User: The target is a DUF7166 domain-containing protein from Staphylococcus.

Target sequence: MEQEQKDVIQDIYTTLGTTVGDKATEYEHHFKEGHNEWTETVDREQNLQAIIEWAIQQIENNFDGVK

Starting nanobody: QVQLVESGGALVQPGGSLRLSCAASGFSLSEYNVRWYRQAPGKEREWVAAILPGGGYATYEDSVKGRFTISRDDARNTVYLQMNSLKPEDTAVYYCAALRLLEITPNGLPVYEIHWGQGTQVTVSS

The predicted pose of the binder on its target:
Amino acid sequence: MEQEQKDVIQDIYTTLGTTVGDKATEYEHHFKEGHNEWTETVDREQNLQAIIEWAIQQIENNFDGVK
Amino acid sequence: QVQLVESGGALVQPGGSLRLSCAASGFSLSEYNVRWYRQAPGKEREWVAAILPGGGYATYEDSVKGRFTISRDDARNTVYLQMNSLKPEDTAVYYCAALRLLEITPNGLPVYEIHWGQGTQVTVSS
């Protein structure tokens, strides 16, 4: 396994581990639309959805044959 | 430039069906999580359905599950919402949004790129 792939796996592992341990009920998500930027408060379900989507994307983008 | 355009909203009777379209121009939807939201007058916008890139995962808000189906056609750069068994409480302006997660910061903050459509009106009335 190449070092770059190991780094991706480490990032996923760390992010998922942090997420599992976090018991907050409100989270901030940052949004960009063109030149506009803002922050919205989301609930835990929305935050978990974002983290799971991100992890899937990291796997698909950095490892062949997963899709 | 970059644009999302919803279409297909109409006035229908209860029990009827509609198919909404969300077409992108100036960018490819294939990399984006696409979501449908709706907003009735005087209410907060609510999430309705989402579909991940690649079309493998689709999820729905409980009140529409079994009645609505989200799908994507990346070759046509379009996402659809098939709405069946429509009820008066489905009356709303329907918006599509294309979201791509740009990063999660070291502190765990998700940062999204988002594009919104302008909305299409769905009215379900006798």

Reply: All structures and binding effects here are computed estimates that only experiments could confirm.

User: Numbering each chain sequentially, how does L109M in the nanobody affect the thermodynamic favourability of binding?

Reply: It is predicted to go up. The starting nanobody has no reliable placement on the target, whereas the mutant rests Met109, in CDR3, against the target's strand residues Glu28, His29 and His30. A flexible, unbranched side chain may fit that surface better than leucine. This mutant becomes the working design.

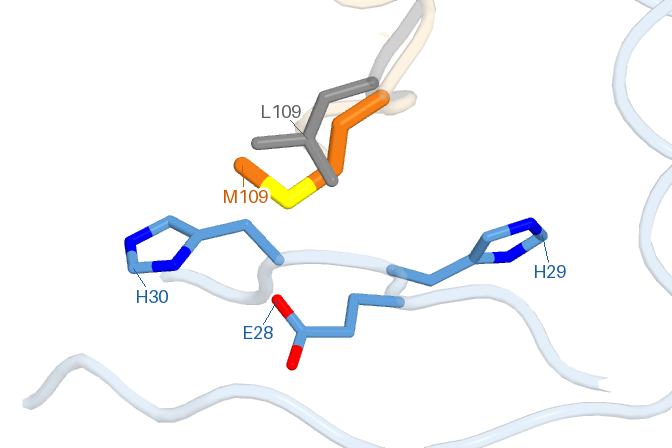
L109M beside target Glu28, His29 and His30, with the old side chain gray, the new one orange and target residues blue. The close-ups each come from a single predicted structure, whose polar contacts are dashed; the text counts only contacts that most of the models share.

User: Are P53A and G55A together likely to make the binder stickier?

Reply: Yes, it is predicted to be stickier. In CDR2, Pro53 lies against target Gln57, while its replacement only grazes target Glu60. Gly55 has no lasting contact, but the Ala55 backbone hydrogen-bonds to Glu60. In CDR3, Ile104 and Pro110 also gain packing against target Ile51 and Ala50, respectively. The binder may be seated better overall, though neither substitution can be credited alone. Both are kept.

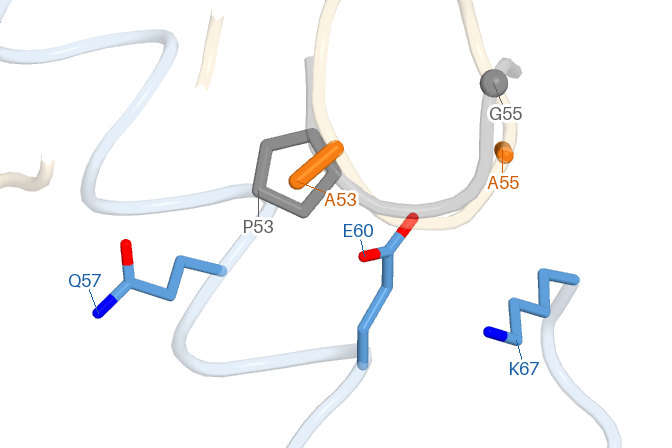
P53A and G55A with target Gln57, Glu60 and Lys67.

User: Which binds more tightly, the I104Y mutant or the working design?

Reply: The working design, by a wide predicted margin. Binder Ile104 sits against Ile51 and Trp54 on a target helix, and with tyrosine there, no dependable binding arrangement emerges. The larger ring and its polar hydroxyl may not fit this hydrophobic patch. Ile104 stays.

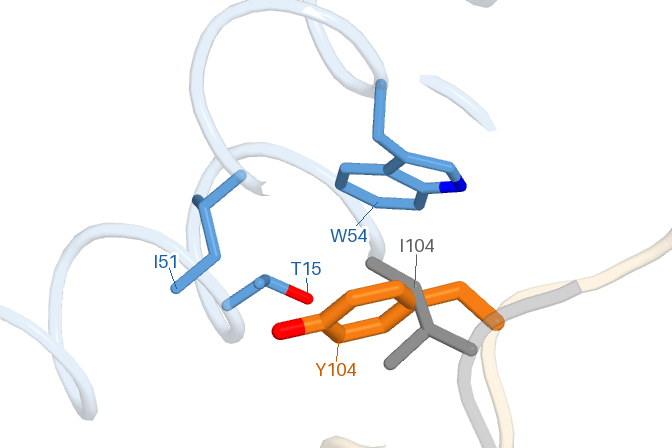
I104Y with target Thr15, Ile51 and Trp54.

User: Does L52I strengthen the binder's hold?

Reply: No, modelled binding gets weaker. Leu52 in CDR2 packs against target Glu53, and isoleucine touches both that residue and target Ile56. These contacts don't explain the loss, although branching closer to the backbone could be awkward here. Leu52 stays.

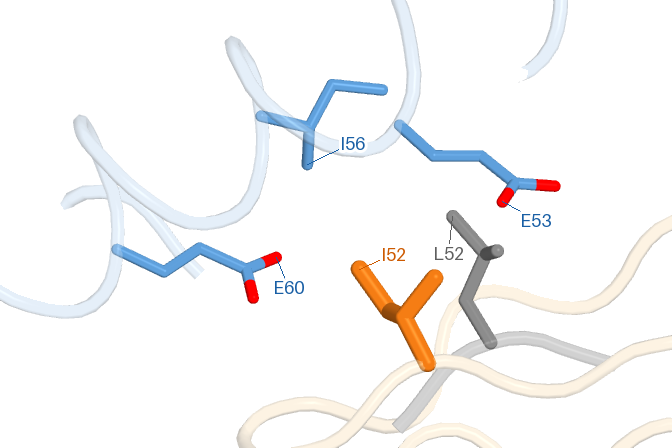
L52I with target Glu53, Ile56 and Glu60.

User: What is the expected outcome of combining L102F, E113Y and I114Y?

Reply: Binding is expected to be greatly impaired relative to the working design. Binder Leu102 and Glu113 only brush target Lys32, but Ile114 pairs with its backbone and nestles against target Phe31 and Trp38. The mutant cannot be placed with confidence. Crowding at position 114 is plausible, though any of the new rings could contribute. None is kept.

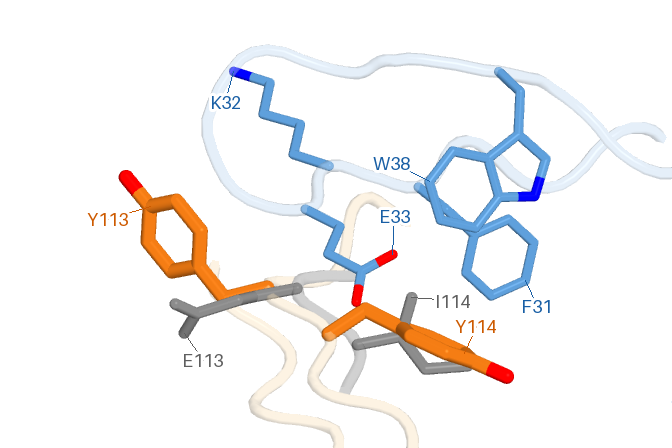
I114Y and E113Y with target Phe31, Lys32, Glu33 and Trp38.

User: How do L52I, L102W and E113D together affect the favourability of binding?

Reply: Computed favourability drops sharply. In the working design, Leu52 meets target Glu53, while Leu102 and Glu113 skim target Lys32. The mutant has no well-defined bound position. L52I is already unfavourable alone, and the bulky tryptophan or shorter aspartate may add to that by disturbing the shape of CDR3. The working design stands.

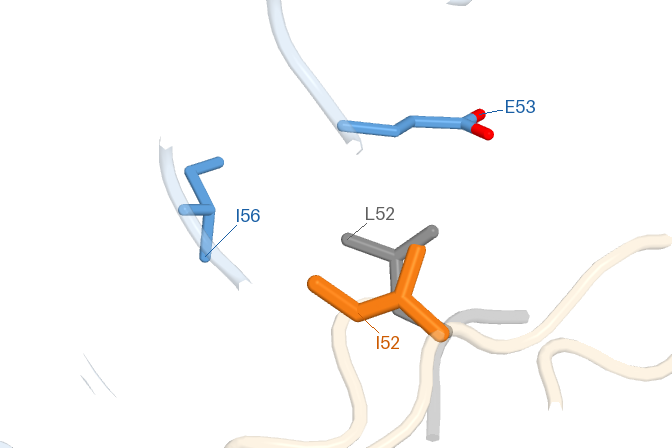
L52I with target Glu53 and Ile56.

User: Is A55Y with I114E likely to make the binder stickier?

Reply: No, it is predicted to be far less sticky. Binder Ala55 bonds through its backbone to target Glu60, and Ile114 lies against target Phe31 and Trp38, but the mutant finds no convincing fit. Putting a charge against those aromatic rings is probably costly, though the tyrosine's effect can't be separated out. Both are dropped.

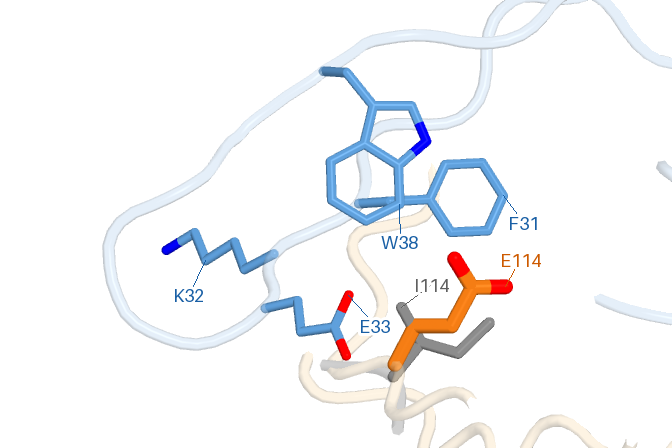
I114E with target Phe31, Lys32, Glu33 and Trp38.

User: Compare the mutant carrying P110N and Y112I with the working design. Which binds more tightly?

Reply: The working design is predicted to bind much more tightly. Its Pro110 packs against target His29 and Ala50, and its Tyr112 against target Phe31 and Ala50. Both form backbone hydrogen bonds to target His30, and Tyr112 also to target Lys32, as in a β-sheet. The mutant's placement is uncertain. Losing proline's rigidity, tyrosine's broad ring or both may undermine the pairing, so neither substitution is kept.

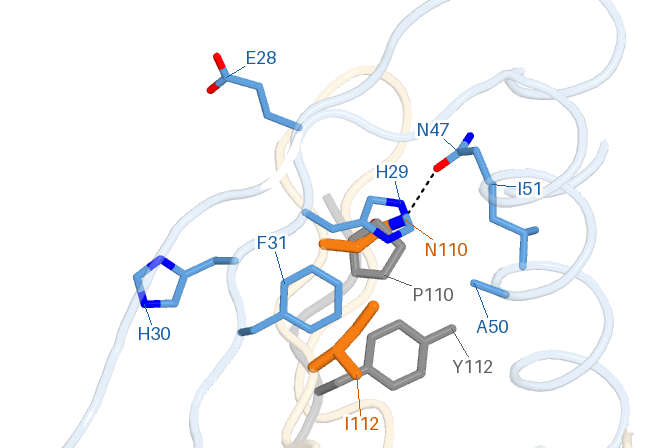
P110N and Y112I with target His29, His30, Phe31, Ala50 and nearby residues.

User: Does N33H strengthen the hold on the target?

Reply: No, predicted binding weakens. Asn33 in CDR1 hydrogen-bonds to target Glu53. Histidine merely leans on that glutamate and bonds to target Gln57 instead, which suggests that the small amide's original bond is worth more. Asn33 stays.

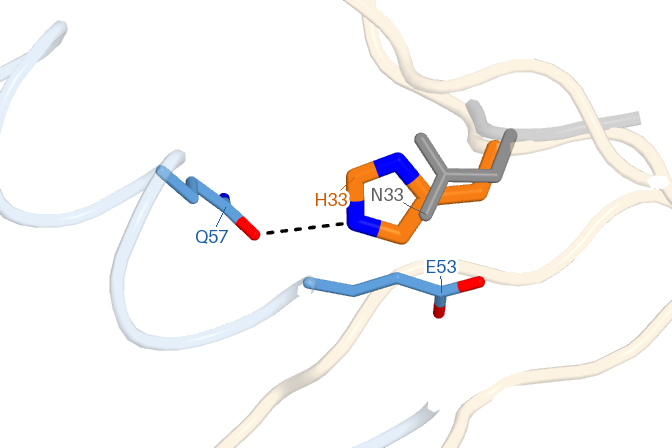
N33H with target Glu53 and Gln57.

User: Report the expected outcome of I104T with P110L.

Reply: Binding is expected to be severely impaired. Binder Ile104 covers target Ile51 and Trp54, while Pro110 spans target His29 and Ala50 and pairs with the His30 backbone. No reliable complex emerges for the mutant. Threonine offers less hydrophobic surface and leucine frees a backbone that proline restrains, so either could be responsible. Both are set aside.

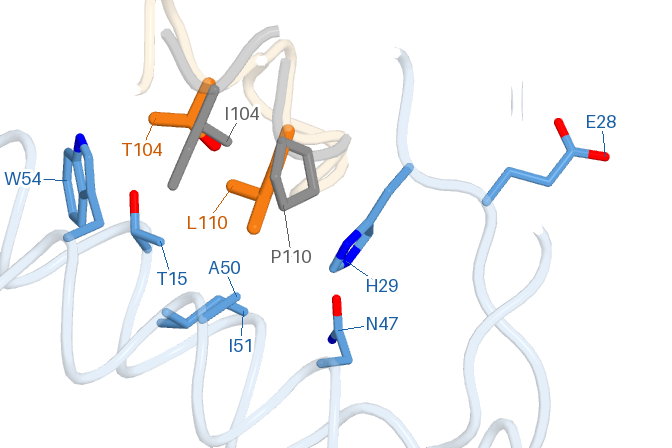
P110L and I104T with target His29, Ala50, Ile51, Trp54 and nearby residues.

User: What do G54R and Y112N together do to the favourability of binding?

Reply: It is computed to go down. Binder Gly54 hardly reaches target Glu60 and Lys67, whereas arginine packs against Glu60. Binder Asn112 keeps the backbone pairing and the contact with target Phe31, and adds a hydrogen bond to the target's His30 backbone. However, both position 112 and Pro110 lose their packing against target Ala50. That nonpolar contact may matter more than the additions, though the substitutions aren't tested separately. Neither is kept.

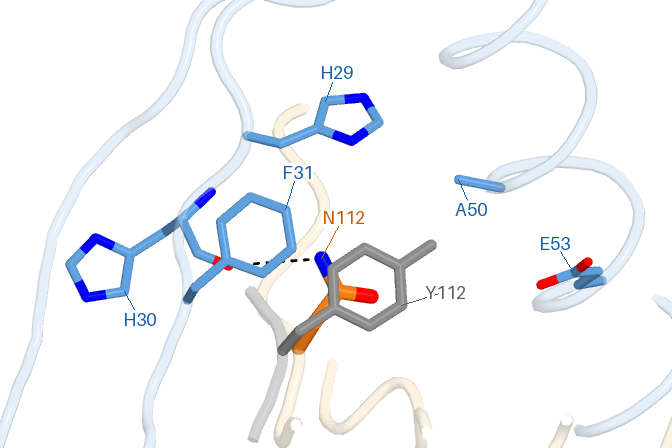
Y112N with target His29, His30, Phe31, Ala50 and Glu53.

User: Are R35K, L99F and L101I together likely to make the binder stickier?

Reply: Yes, the prediction is a stickier binder. In CDR3, Leu101 packs only against target Trp54, while Ile101 also reaches target Ala50 and makes a backbone hydrogen bond to target Gln57. Binder Tyr112 gains a hydrogen bond to target His29.

There are losses too. Arg35 in CDR1 forms a salt bridge with target Glu53 and Leu99 grazes target Phe31, but neither replacement holds a steady contact, and Pro110 comes off target Ala50. Position 101 may supply the gain, but it isn't isolated here. All three substitutions enter the working design.

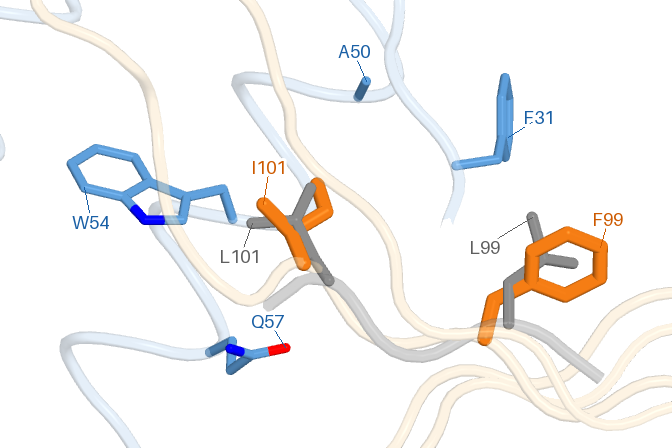
L101I and L99F with target Phe31, Ala50, Trp54 and Gln57.

User: Which binds more tightly, the I101F mutant or this working design?

Reply: The mutant, according to the prediction. Phe101 retains isoleucine's contacts with target Ala50 and Trp54 and its backbone bond to Gln57, and adds packing against target Glu53 and Gln57. The broad ring seems to cover this helix face more fully. Phe101 is carried forward.

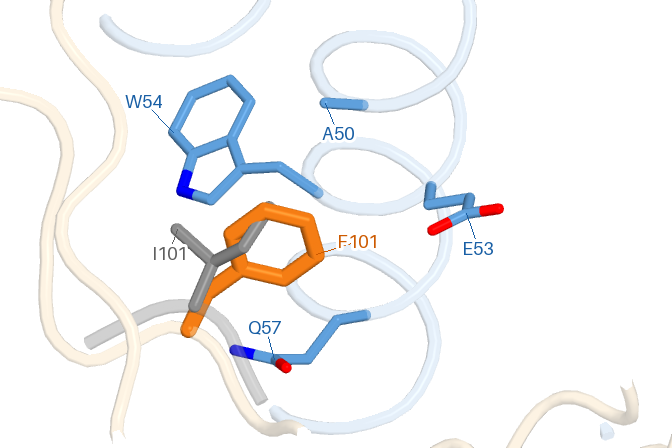
I101F with target Ala50, Glu53, Trp54 and Gln57.

User: Does F101E strengthen the binder's grip?

Reply: No, modelled binding gets much weaker. Of the ring's contacts along the helix, glutamate keeps only target Trp54, and the backbone bond to Gln57 disappears. The working design's Phe99 contact with target Phe31 also goes, as do hydrogen bonds from binder Tyr112 to target His29 and from the binder's Trp116 backbone to target Glu33. A negative charge probably suits neither the nonpolar patch nor nearby target Glu53. Phe101 stays.

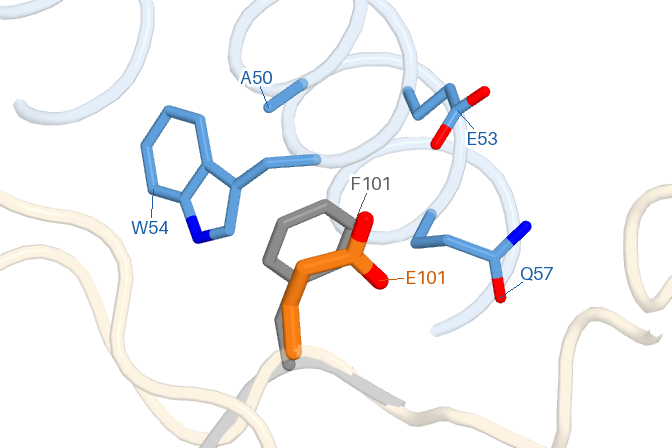
F101E with target Ala50, Glu53, Trp54 and Gln57.

User: What outcome is expected for V111Y with Y112R?

Reply: Binding is expected to be impaired relative to the working design. Binder Val111 touches target His30 and Lys32, and tyrosine adds target Phe31 and a hydrogen bond to target Glu37. Arg112 preserves Tyr112's hydrogen bonds and Phe31 contact but stops packing against target His29.

Elsewhere, binder Lys35 gains a salt bridge to target Glu53 and Pro110 meets target Ile51, while Trp116 loses its bond to target Glu33. With gains as well as losses, the contacts give no clear explanation. Neither substitution is kept.

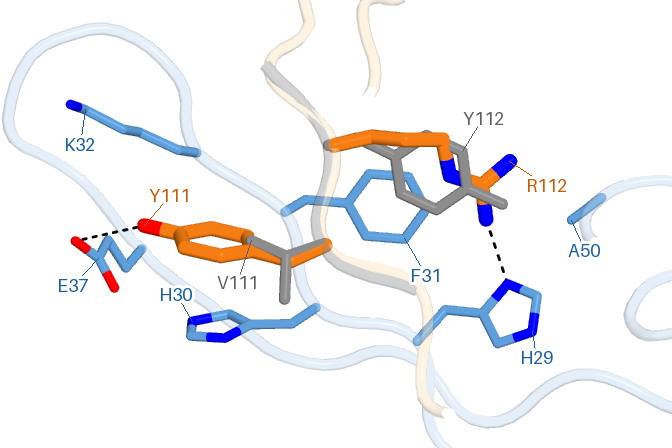
Y112R and V111Y with target His29, His30, Phe31, Lys32, Glu37 and Ala50.

User: How does F99L affect the favourability of binding?

Reply: Predicted favourability rises. Binder Phe99 presses against target Phe31, which the restored leucine only brushes, but binder Lys35 now forms a salt bridge with target Glu53. The smaller side chain may leave room for that charge pair to settle. Leu99 is adopted, a reminder that a favourable group of substitutions can include one worth undoing.

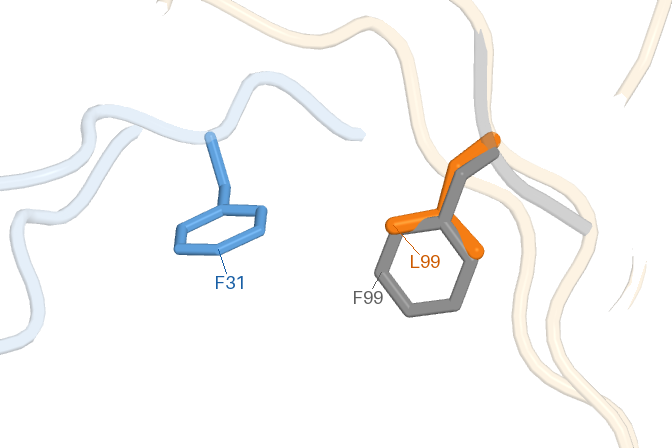
F99L with target Phe31.

User: Is A53S likely to make the binder stickier?

Reply: No, predicted binding is about the same. Alanine and serine at this CDR2 position both make only glancing contact with target Glu60, so the hydroxyl appears to add little. Ala53 stays.

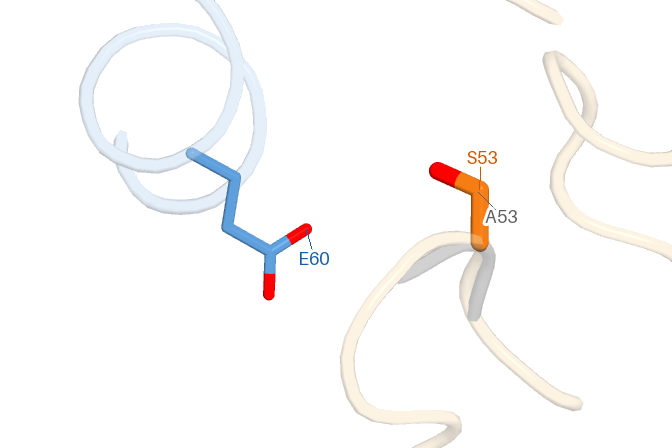
A53S with target Glu60.

User: Which design is best overall, and what does this target want from a binder?

Reply: The best carries R35K, P53A, G55A, L101F and L109M. It is predicted to bind far better than the starting nanobody, with a confidently modelled interface.

Its sequence: QVQLVESGGALVQPGGSLRLSCAASGFSLSEYNVKWYRQAPGKEREWVAAILAGAGYATYEDSVKGRFTISRDDARNTVYLQMNSLKPEDTAVYYCAALRFLEITPNGMPVYEIHWGQGTQVTVSS

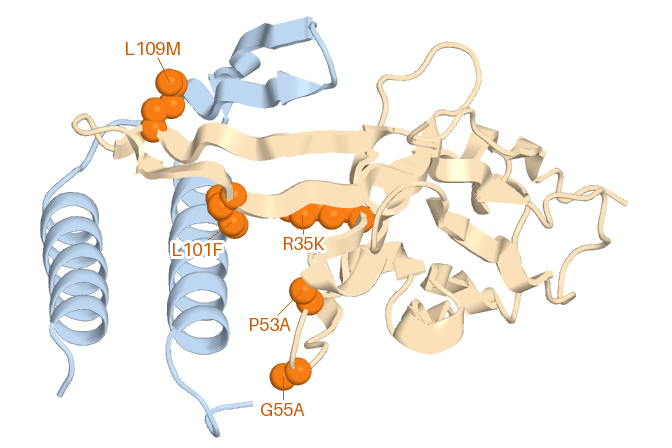
The whole final complex, with the target pale blue, the binder pale orange and side chains that differ from the start as orange spheres.

The predictions favour a CDR3 that pairs backbone to backbone with the target strand at His30 and Lys32, through binder Pro110, Tyr112 and Ile114. Mostly nonpolar side chains line this stretch: flexible Met109 over target Glu28 to His30, rigid Pro110, compact Val111, aromatic Tyr112 against target His29 and Phe31, and branched Ile114 against target Phe31 and Trp38. The evidence for positions 110 to 114 comes only from combined substitutions.

Against the target helix, they favour an aromatic ring at binder position 101 and a medium-sized hydrophobic residue at 104, both meeting target Trp54. Around target Glu53, the best design has a small amide at binder position 33, a positive charge at 35 and leucine at 52. Leucine is preferred to phenylalanine at 99, alanine or serine serves at 53, and Ala55 offers its backbone to target Glu60.

They argue against glutamate at binder position 101, tyrosine at 104, histidine at 33, isoleucine at 52 and combined changes to the strand-pairing stretch. Extra contacts alone are a poor guide, since several mutants gain them and are still predicted to bind more weakly.